# Shaping a nanobody against an LRRCT domain-containing protein

Our starting design is a 118-residue nanobody that rests all three CDRs and part of its framework on a surface made mostly of loops. The target is an LRRCT domain-containing protein from Percomorphaceae. Every structure and outcome here is computed, with no experimental confirmation.

Target: MLCSLILAVFLVWATSSAHATGRPCLCSALLPEGLQVNCSSLDLVELPTLPSDTTELHVQDNRLTSVSPGHIDRLVALKKVSLSGNPFHCDCRIQYLRIWLLRNRAVVLKEPICAGPDSVVQKATTELSDEYFSSCLY

Starting nanobody: QVQLVESGGGLVRPGGSLRLSCAASGSIVSFVLIGWYRQAPGKQRELVARIIGRDNIKYADSVKGRFTISRDNAKNAVYLQMNSLKPEDTAVYYCNALGPRNPAEDYWGQGTQVTVSS

This is the structural model for those sequences.
Amino acid sequence: MLCSLILAVFLVWATSSAHATGRPCLCSALLPEGLQVNCSSLDLVELPTLPSDTTELHVQDNRLTSVSPGHIDRLVALKKVSLSGNPFHCDCRIQYLRIWLLRNRAVVLKEPICAGPDSVVQKATTELSDEYFSSCLY
Amino acid sequence: QVQLVESGGGLVRPGGSLRLSCAASGSIVSFVLIGWYRQAPGKQRELVARIIGRDNIKYADSVKGRFTISRDNAKNAVYLQMNSLKPEDTAVYYCNALGPRNPAEDYWGQGTQVTVSS
């Protein structure tokens, strides 16, 4: 357990960050089973490509403004995630993350909080109603 | 194009104080994150302090209790009050702002030198 997980994390670091610290995520085996991936406080601007067998994901205190499809939804073994302390912008592009969070409440440690726009700042992303997104048909 | 310009750096003795200012050409309330990083020679750039959204503030452990980040939306500026300065605070200090788009628009100032030495 397992150099391939470390290599995947390094590759994502090289491709996803212009101003990151250059430090990789730390991967740790969990007993009796599971994989913790700690990417906290690494100035990430997007989620890296993560091992599909990740069971705990820590990405708190980064620079994430949204989460694109194809990152967190691929983590089918996920039991815990921390996304707090990120500057999420809650316009139409946050809909993917909001839907994912609503479907996965049991794994979310702390609700992501909107950093903007002003009309919803300080609200949790899951506090936003379907009506708030009514003009966002896509 | 958004531009960030730092000022207020200089030479100060240990225990002294400095106040850094960052002037922005865009409205600072439109940024989802604004703050300060620093880089000492031979070291990686590190977070000093940041404001996320309205009032969510985070400090590096090494500066808690000594540094205070604030902003003045009317003057479109962000500040770093640095008290009880130590030689290890010597670095170039950079203002940073993050726009709301995806991928995020990342803006950096040119930096201002802070030197703490006897």

Numbering runs sequentially along each chain, without an antibody scheme. The binder's V32, L33 and I52 gather around target P87. Binder R50 and K58 form salt bridges with target D61, while binder Y37, N96 and D106 make polar contacts with target R63.

Each candidate carries substitutions in the nanobody and is compared with the reference, the best design so far.

## R101G+N102W

In CDR3, R101 grazes target T65 and R93, while N102 hydrogen-bonds to target S66 and packs against R93. When R101G+N102W is introduced, predicted binding holds steady. Tryptophan keeps the R93 packing but loses the S66 bond, suggesting that bond is dispensable. We keep the starting design.

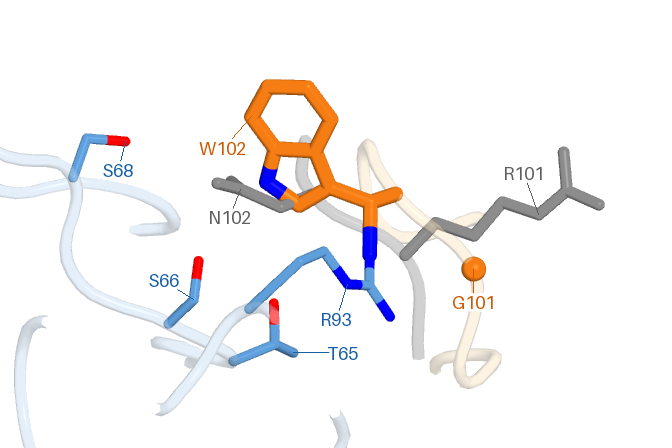
R101G+N102W near target T65, S66 and R93, with old side chains gray, new ones orange and target residues blue. Only one of the repeated predictions is pictured each time, with dashes for its possible hydrogen bonds; the discussion ignores those that don't recur across predictions.

## V29A+D55T+L98N+G99T

V29 has no steady contact, D55 hydrogen-bonds to target Q122, L98 lies against target R63 and T65, and G99 brushes T65. For these four substitutions, the model expects binding to fall sharply. No reliable pose emerges, and we cannot single out a cause.

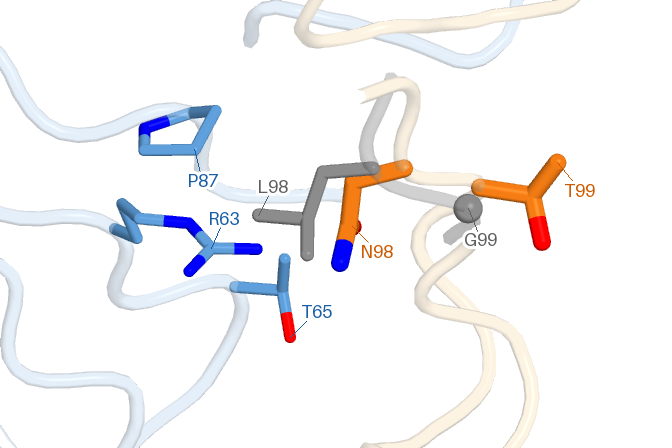
L98N+G99T near target R63, T65 and P87.

## I52M

I52, in CDR2, nestles against target G85, N86 and P87. Against the reference, I52M is predicted to make a far poorer binder. Its placement becomes uncertain, perhaps because long, flexible methionine fits this loop less well than a compact, branched side chain.

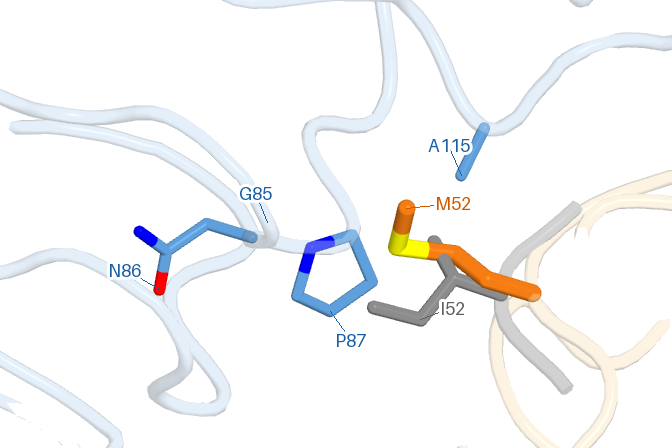
I52M near target G85, N86, P87 and A115.

## I52V+G53S

Here we change that same isoleucine and neighboring G53, which skims target A115 and V121. For this variant, predicted binding deteriorates greatly. With no dependable pose, either the shorter valine or the added serine side chain could be responsible.

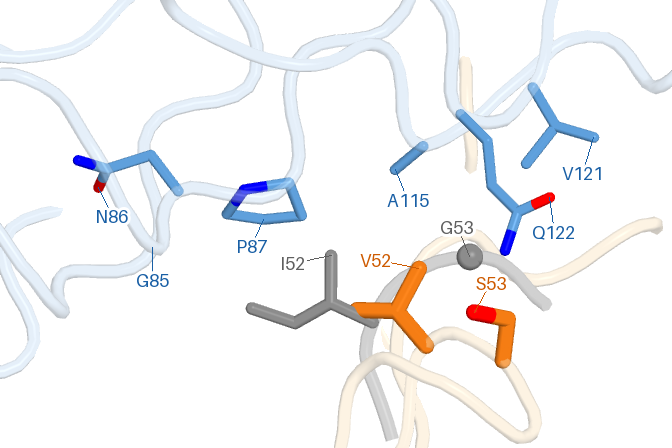
I52V+G53S on the reference pose, near target P87, A115 and V121.

## V32N+G53N+N102W+A104P

V32, in CDR1, contacts target P87, H89 and A115. G53 lies near target A115, N102 meets target S66 and R93, and A104 grazes target T65. When these four substitutions enter the reference, predicted binding improves, and we carry them all forward.

N32 hydrogen-bonds to target H89 and the P87 backbone, N53 meets target Q122, W102 rests on R93, and P104 stays near T65. Some contacts go, including binder R50's salt bridge. An amide that satisfies nearby polar groups plausibly helps at 32, and proline may stiffen CDR3, but neither effect is isolated.

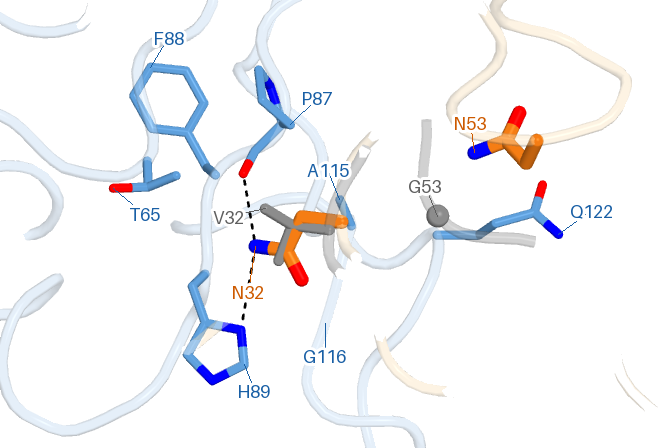
V32N+G53N near target P87, H89, A115 and Q122.

## R101G

R101 now makes only glancing contact with target R93. For R101G, the model expects binding to rise, giving us a new reference. The glycine backbone hydrogen-bonds to R93 and binder K58 regains its salt bridge to target D61, though N32 loses its backbone bond.

Removing a positive charge beside an arginine may help, as may glycine's flexibility. Yet R101G+N102W was neutral earlier, so the benefit seems to depend on context.

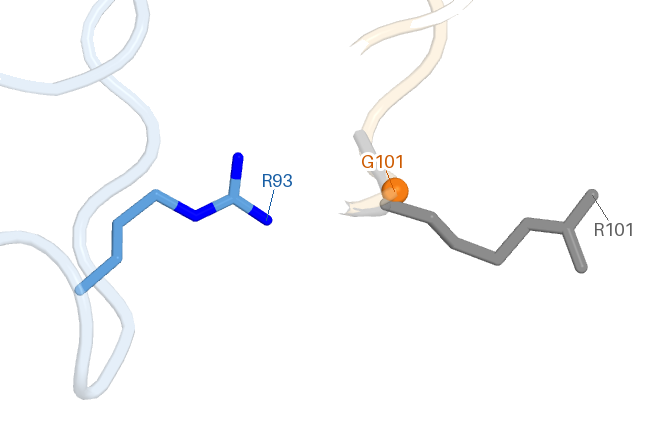
R101G beside target R93.

## L33Y+R50Y

L33 sits against target R63 and P87, and R50 hydrogen-bonds to the backbone of target D61, N62 and G85. Against the reference, this pair is predicted to leave a much weaker binder, with no settled pose. Tyrosine cannot match arginine's several hydrogen-bond donors, and a ring at 33 may add crowding.

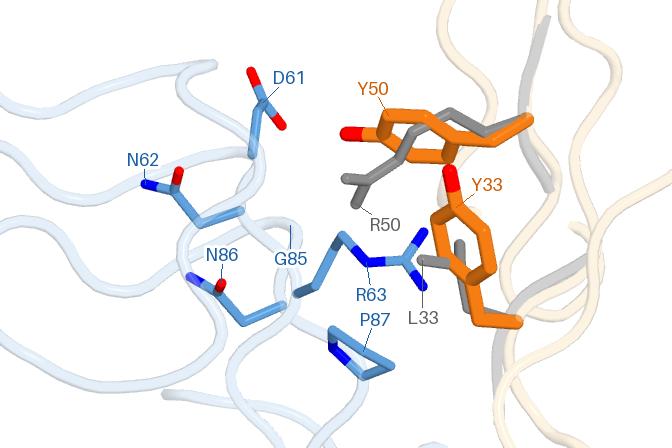
L33Y+R50Y on the reference pose, near target D61, N62, R63 and P87.

## L33M+I52R+L98E+G101Q

L33 and I52 flank target P87, L98 leans on target R63, and G101 bonds to target R93. For this variant, computed binding deteriorates severely. The complex is poorly defined. A long, charged arginine at 52 is one suspect among four.

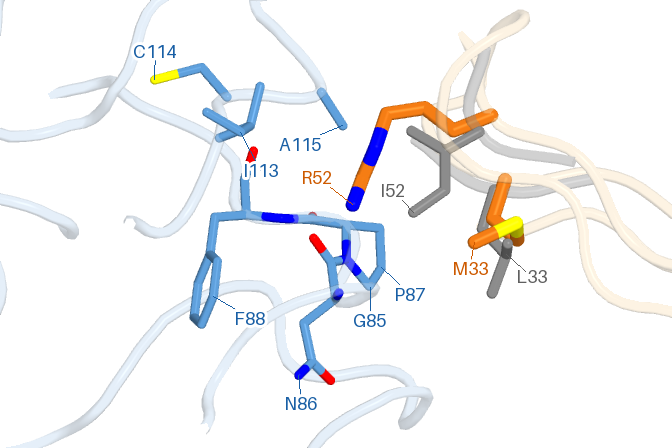
L33M+I52R on the reference pose, near target N86, P87 and A115.

## I52V

I52 currently touches target N86, P87 and A115. When I52V alone enters the reference, predicted binding declines steeply. The model cannot place the binder reliably, so one methylene group appears to matter in this background, which has asparagine at 53.

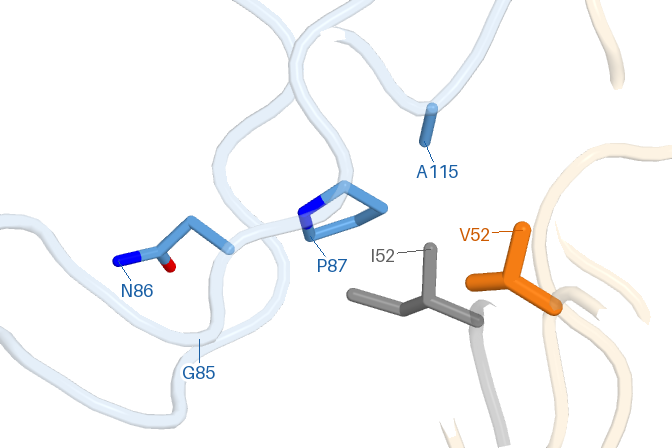
I52V near target G85, N86, P87 and A115.

## I52W+N53K

Beside I52 and its contacts around target P87, N53 just reaches target Q122. For I52W+N53K, the model expects binding to fall heavily. No clear arrangement survives, possibly because two large side chains overfill the space against the target loops.

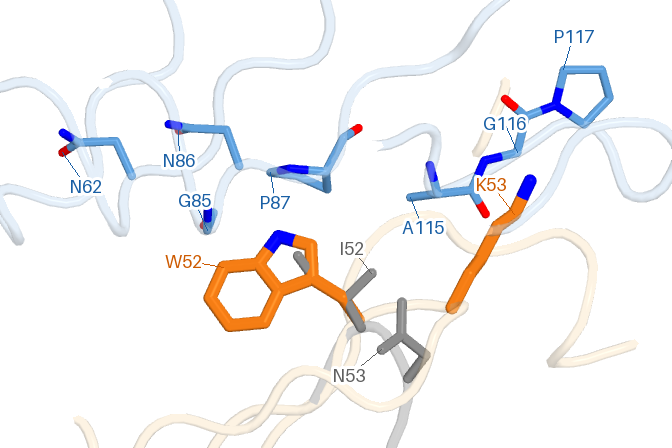
I52W+N53K on the reference pose, near target N86, P87 and A115.

## L98A+W102V

L98 packs against target R63, and W102 against target R93. Against the reference, L98A+W102V is predicted to make a better binder, and we adopt both.

A98 hardly reaches R63, while V102 keeps the R93 contact. Binder P100 packs on target H89, G101 switches its backbone bond to target T65, and N32 regains its bond to the P87 backbone. Smaller side chains may let CDR3 settle more closely, though we cannot divide the credit.

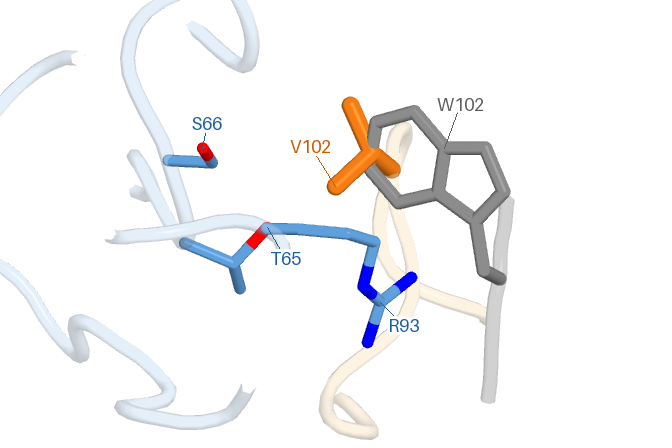
W102V, with the old binder laid onto the new pose, near target T65, S66 and R93.

## I52V with the revised CDR3

I52 now contacts target G85, N86, P87 and A115. For the I52V variant, predicted binding deteriorates drastically. The pose is again unresolved, so the CDR3 changes evidently do not make up for the shorter side chain.

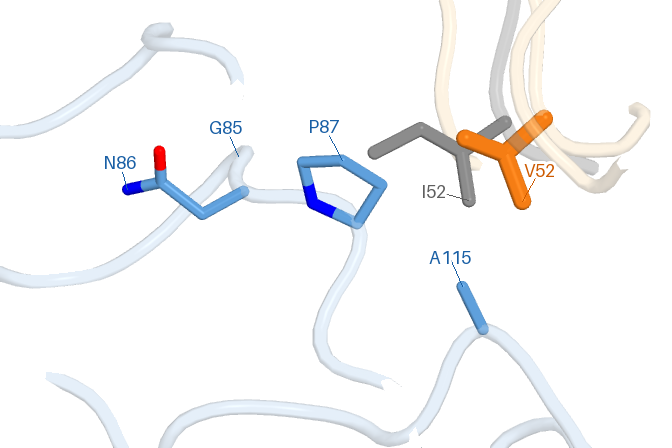
I52V on the reference pose, near target G85, N86, P87 and A115.

## I52V+N53G

We take the same isoleucine together with N53, which only brushes target Q122. When I52V+N53G is introduced, predicted binding improves, and this becomes the reference.

V52 packs only against target P87, G53 skims target A115 and V121, and binder R54 gains packing against V121 and Q122. This candidate differs from the previous one only at 53. Valine has fared badly beside serine or asparagine, so glycine may give CDR2 the room or backbone freedom to seat it.

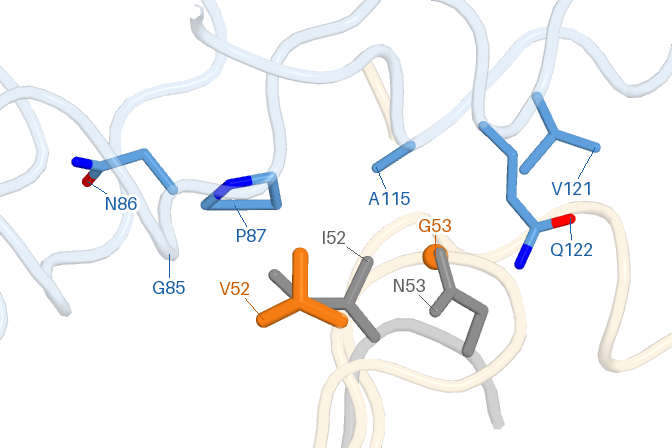
I52V+N53G near target P87, A115, V121 and Q122.

## V52K+P104V

V52 rests on target P87, and P104 on target V45 and T65. For V52K+P104V, the model expects binding to fall a long way, and it finds no convincing pose. Lysine may bring charge into a nonpolar contact, while losing proline could loosen CDR3.

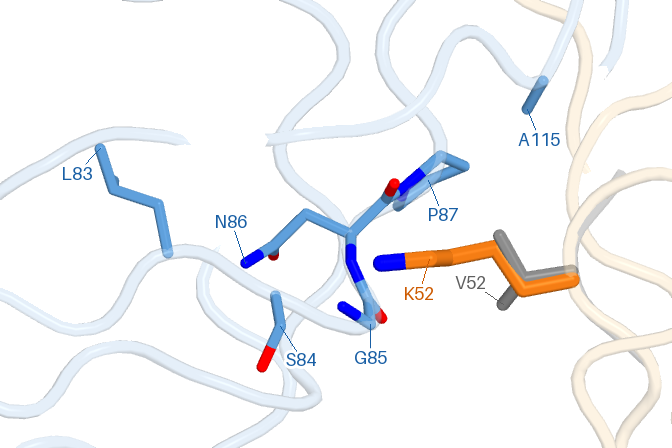
V52K on the reference pose, near target G85, N86 and P87.

## G53Y+V102Q

G53 lies close to target A115 and V121, and V102 meets target R93. Against the reference, this pair is predicted to leave a far poorer binder, of uncertain placement. Position 102 has accepted varied side chains, so tyrosine beside V52 seems the likelier cause.

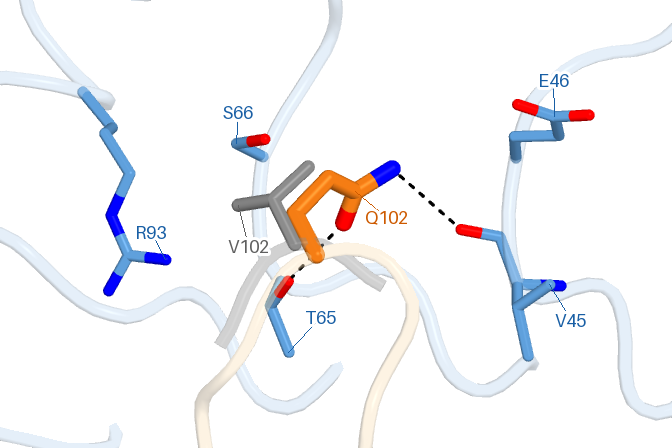
V102Q near target T65, S66 and R93.

## A97L+P100D+G101F+D106E

A97 grazes target R63, P100 contacts target H89, G101 bonds to target T65, and D106 forms a salt bridge with R63. For this variant, predicted binding deteriorates greatly. Without a trustworthy pose, we can only suspect that replacing proline and glycine reshapes CDR3.

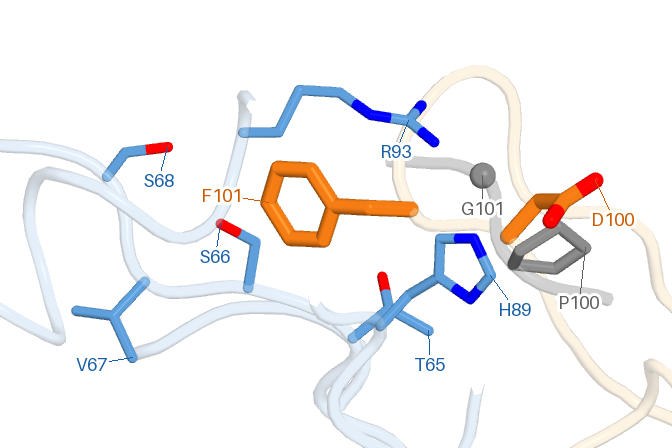
P100D+G101F on the reference pose, near target T65, H89 and R93.

## R50P+G99P

R50 holds the backbone of target D61, N62 and G85, and G99 brushes target T65. When both become proline, predicted binding declines sharply and the pose is lost. Proline cannot donate arginine's hydrogen bonds, and either substitution could distort the binder's backbone.

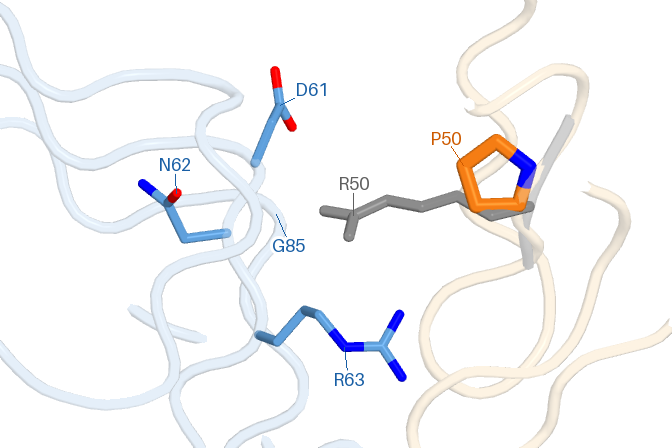
R50P on the reference pose, near target D61, N62 and G85.

## R50H+D55P+A98N+P100G

Alongside R50's backbone bonds, D55 bonds to target Q122, A98 grazes target R63, and P100 meets target H89. For these substitutions, the model expects binding to fall steeply, with no well-defined complex. Histidine may be too short to replace arginine, but the other three changes cloud that inference.

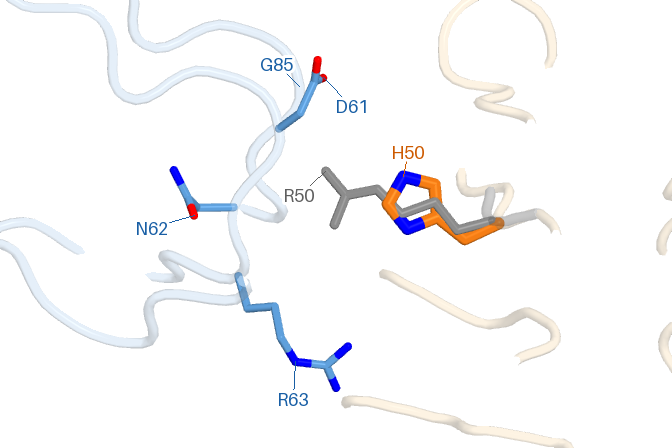
R50H on the reference pose, near target D61, N62 and G85.

## What this target asks of a binder

The best design is the I52V+N53G candidate, predicted to bind far better than the start, with a confidently modelled interface. Overall it carries V32N+I52V+L98A+R101G+N102V+A104P, and position 53 is back to glycine.

Final nanobody: QVQLVESGGGLVRPGGSLRLSCAASGSIVSFNLIGWYRQAPGKQRELVARIVGRDNIKYADSVKGRFTISRDNAKNAVYLQMNSLKPEDTAVYYCNAAGPGVPPEDYWGQGTQVTVSS

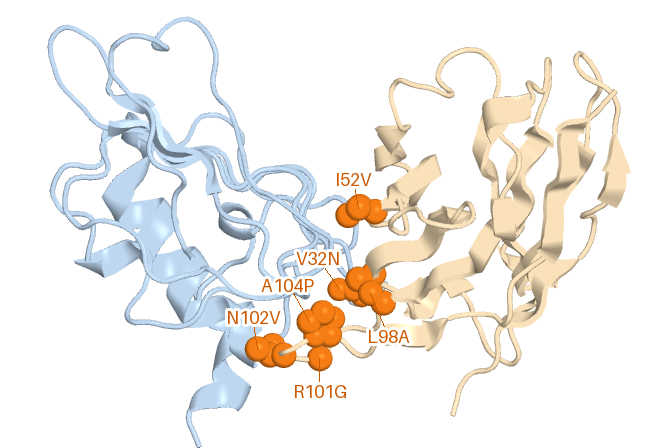
The final complex, with the target pale blue, the binder pale orange and side chains that differ from the start as orange spheres.

The predictions favor a compact, branched hydrophobic residue at binder position 52, against target P87: isoleucine, or valine provided glycine follows. Around that contact, the best design has leucine at 33 and asparagine at 32, which bonds to target H89 and the P87 backbone.

They also favor keeping the binder's polar network: R50 and K58 at target D61, R54 and D55 at target Q122, and Y37, N96 and D106 at target R63. These roles rest mainly on modelled contacts, since none was changed alone. In CDR3, the preference is for small residues at 98 and 101, prolines at 100 and 104, and a modest side chain such as valine at 102, against target R93.

The predictions argue against long, bulky or charged residues at 52, a side chain at 53 next to V52, and replacing R50, although much of that evidence comes from combined substitutions. Above all, they favor choosing positions 52 and 53 together.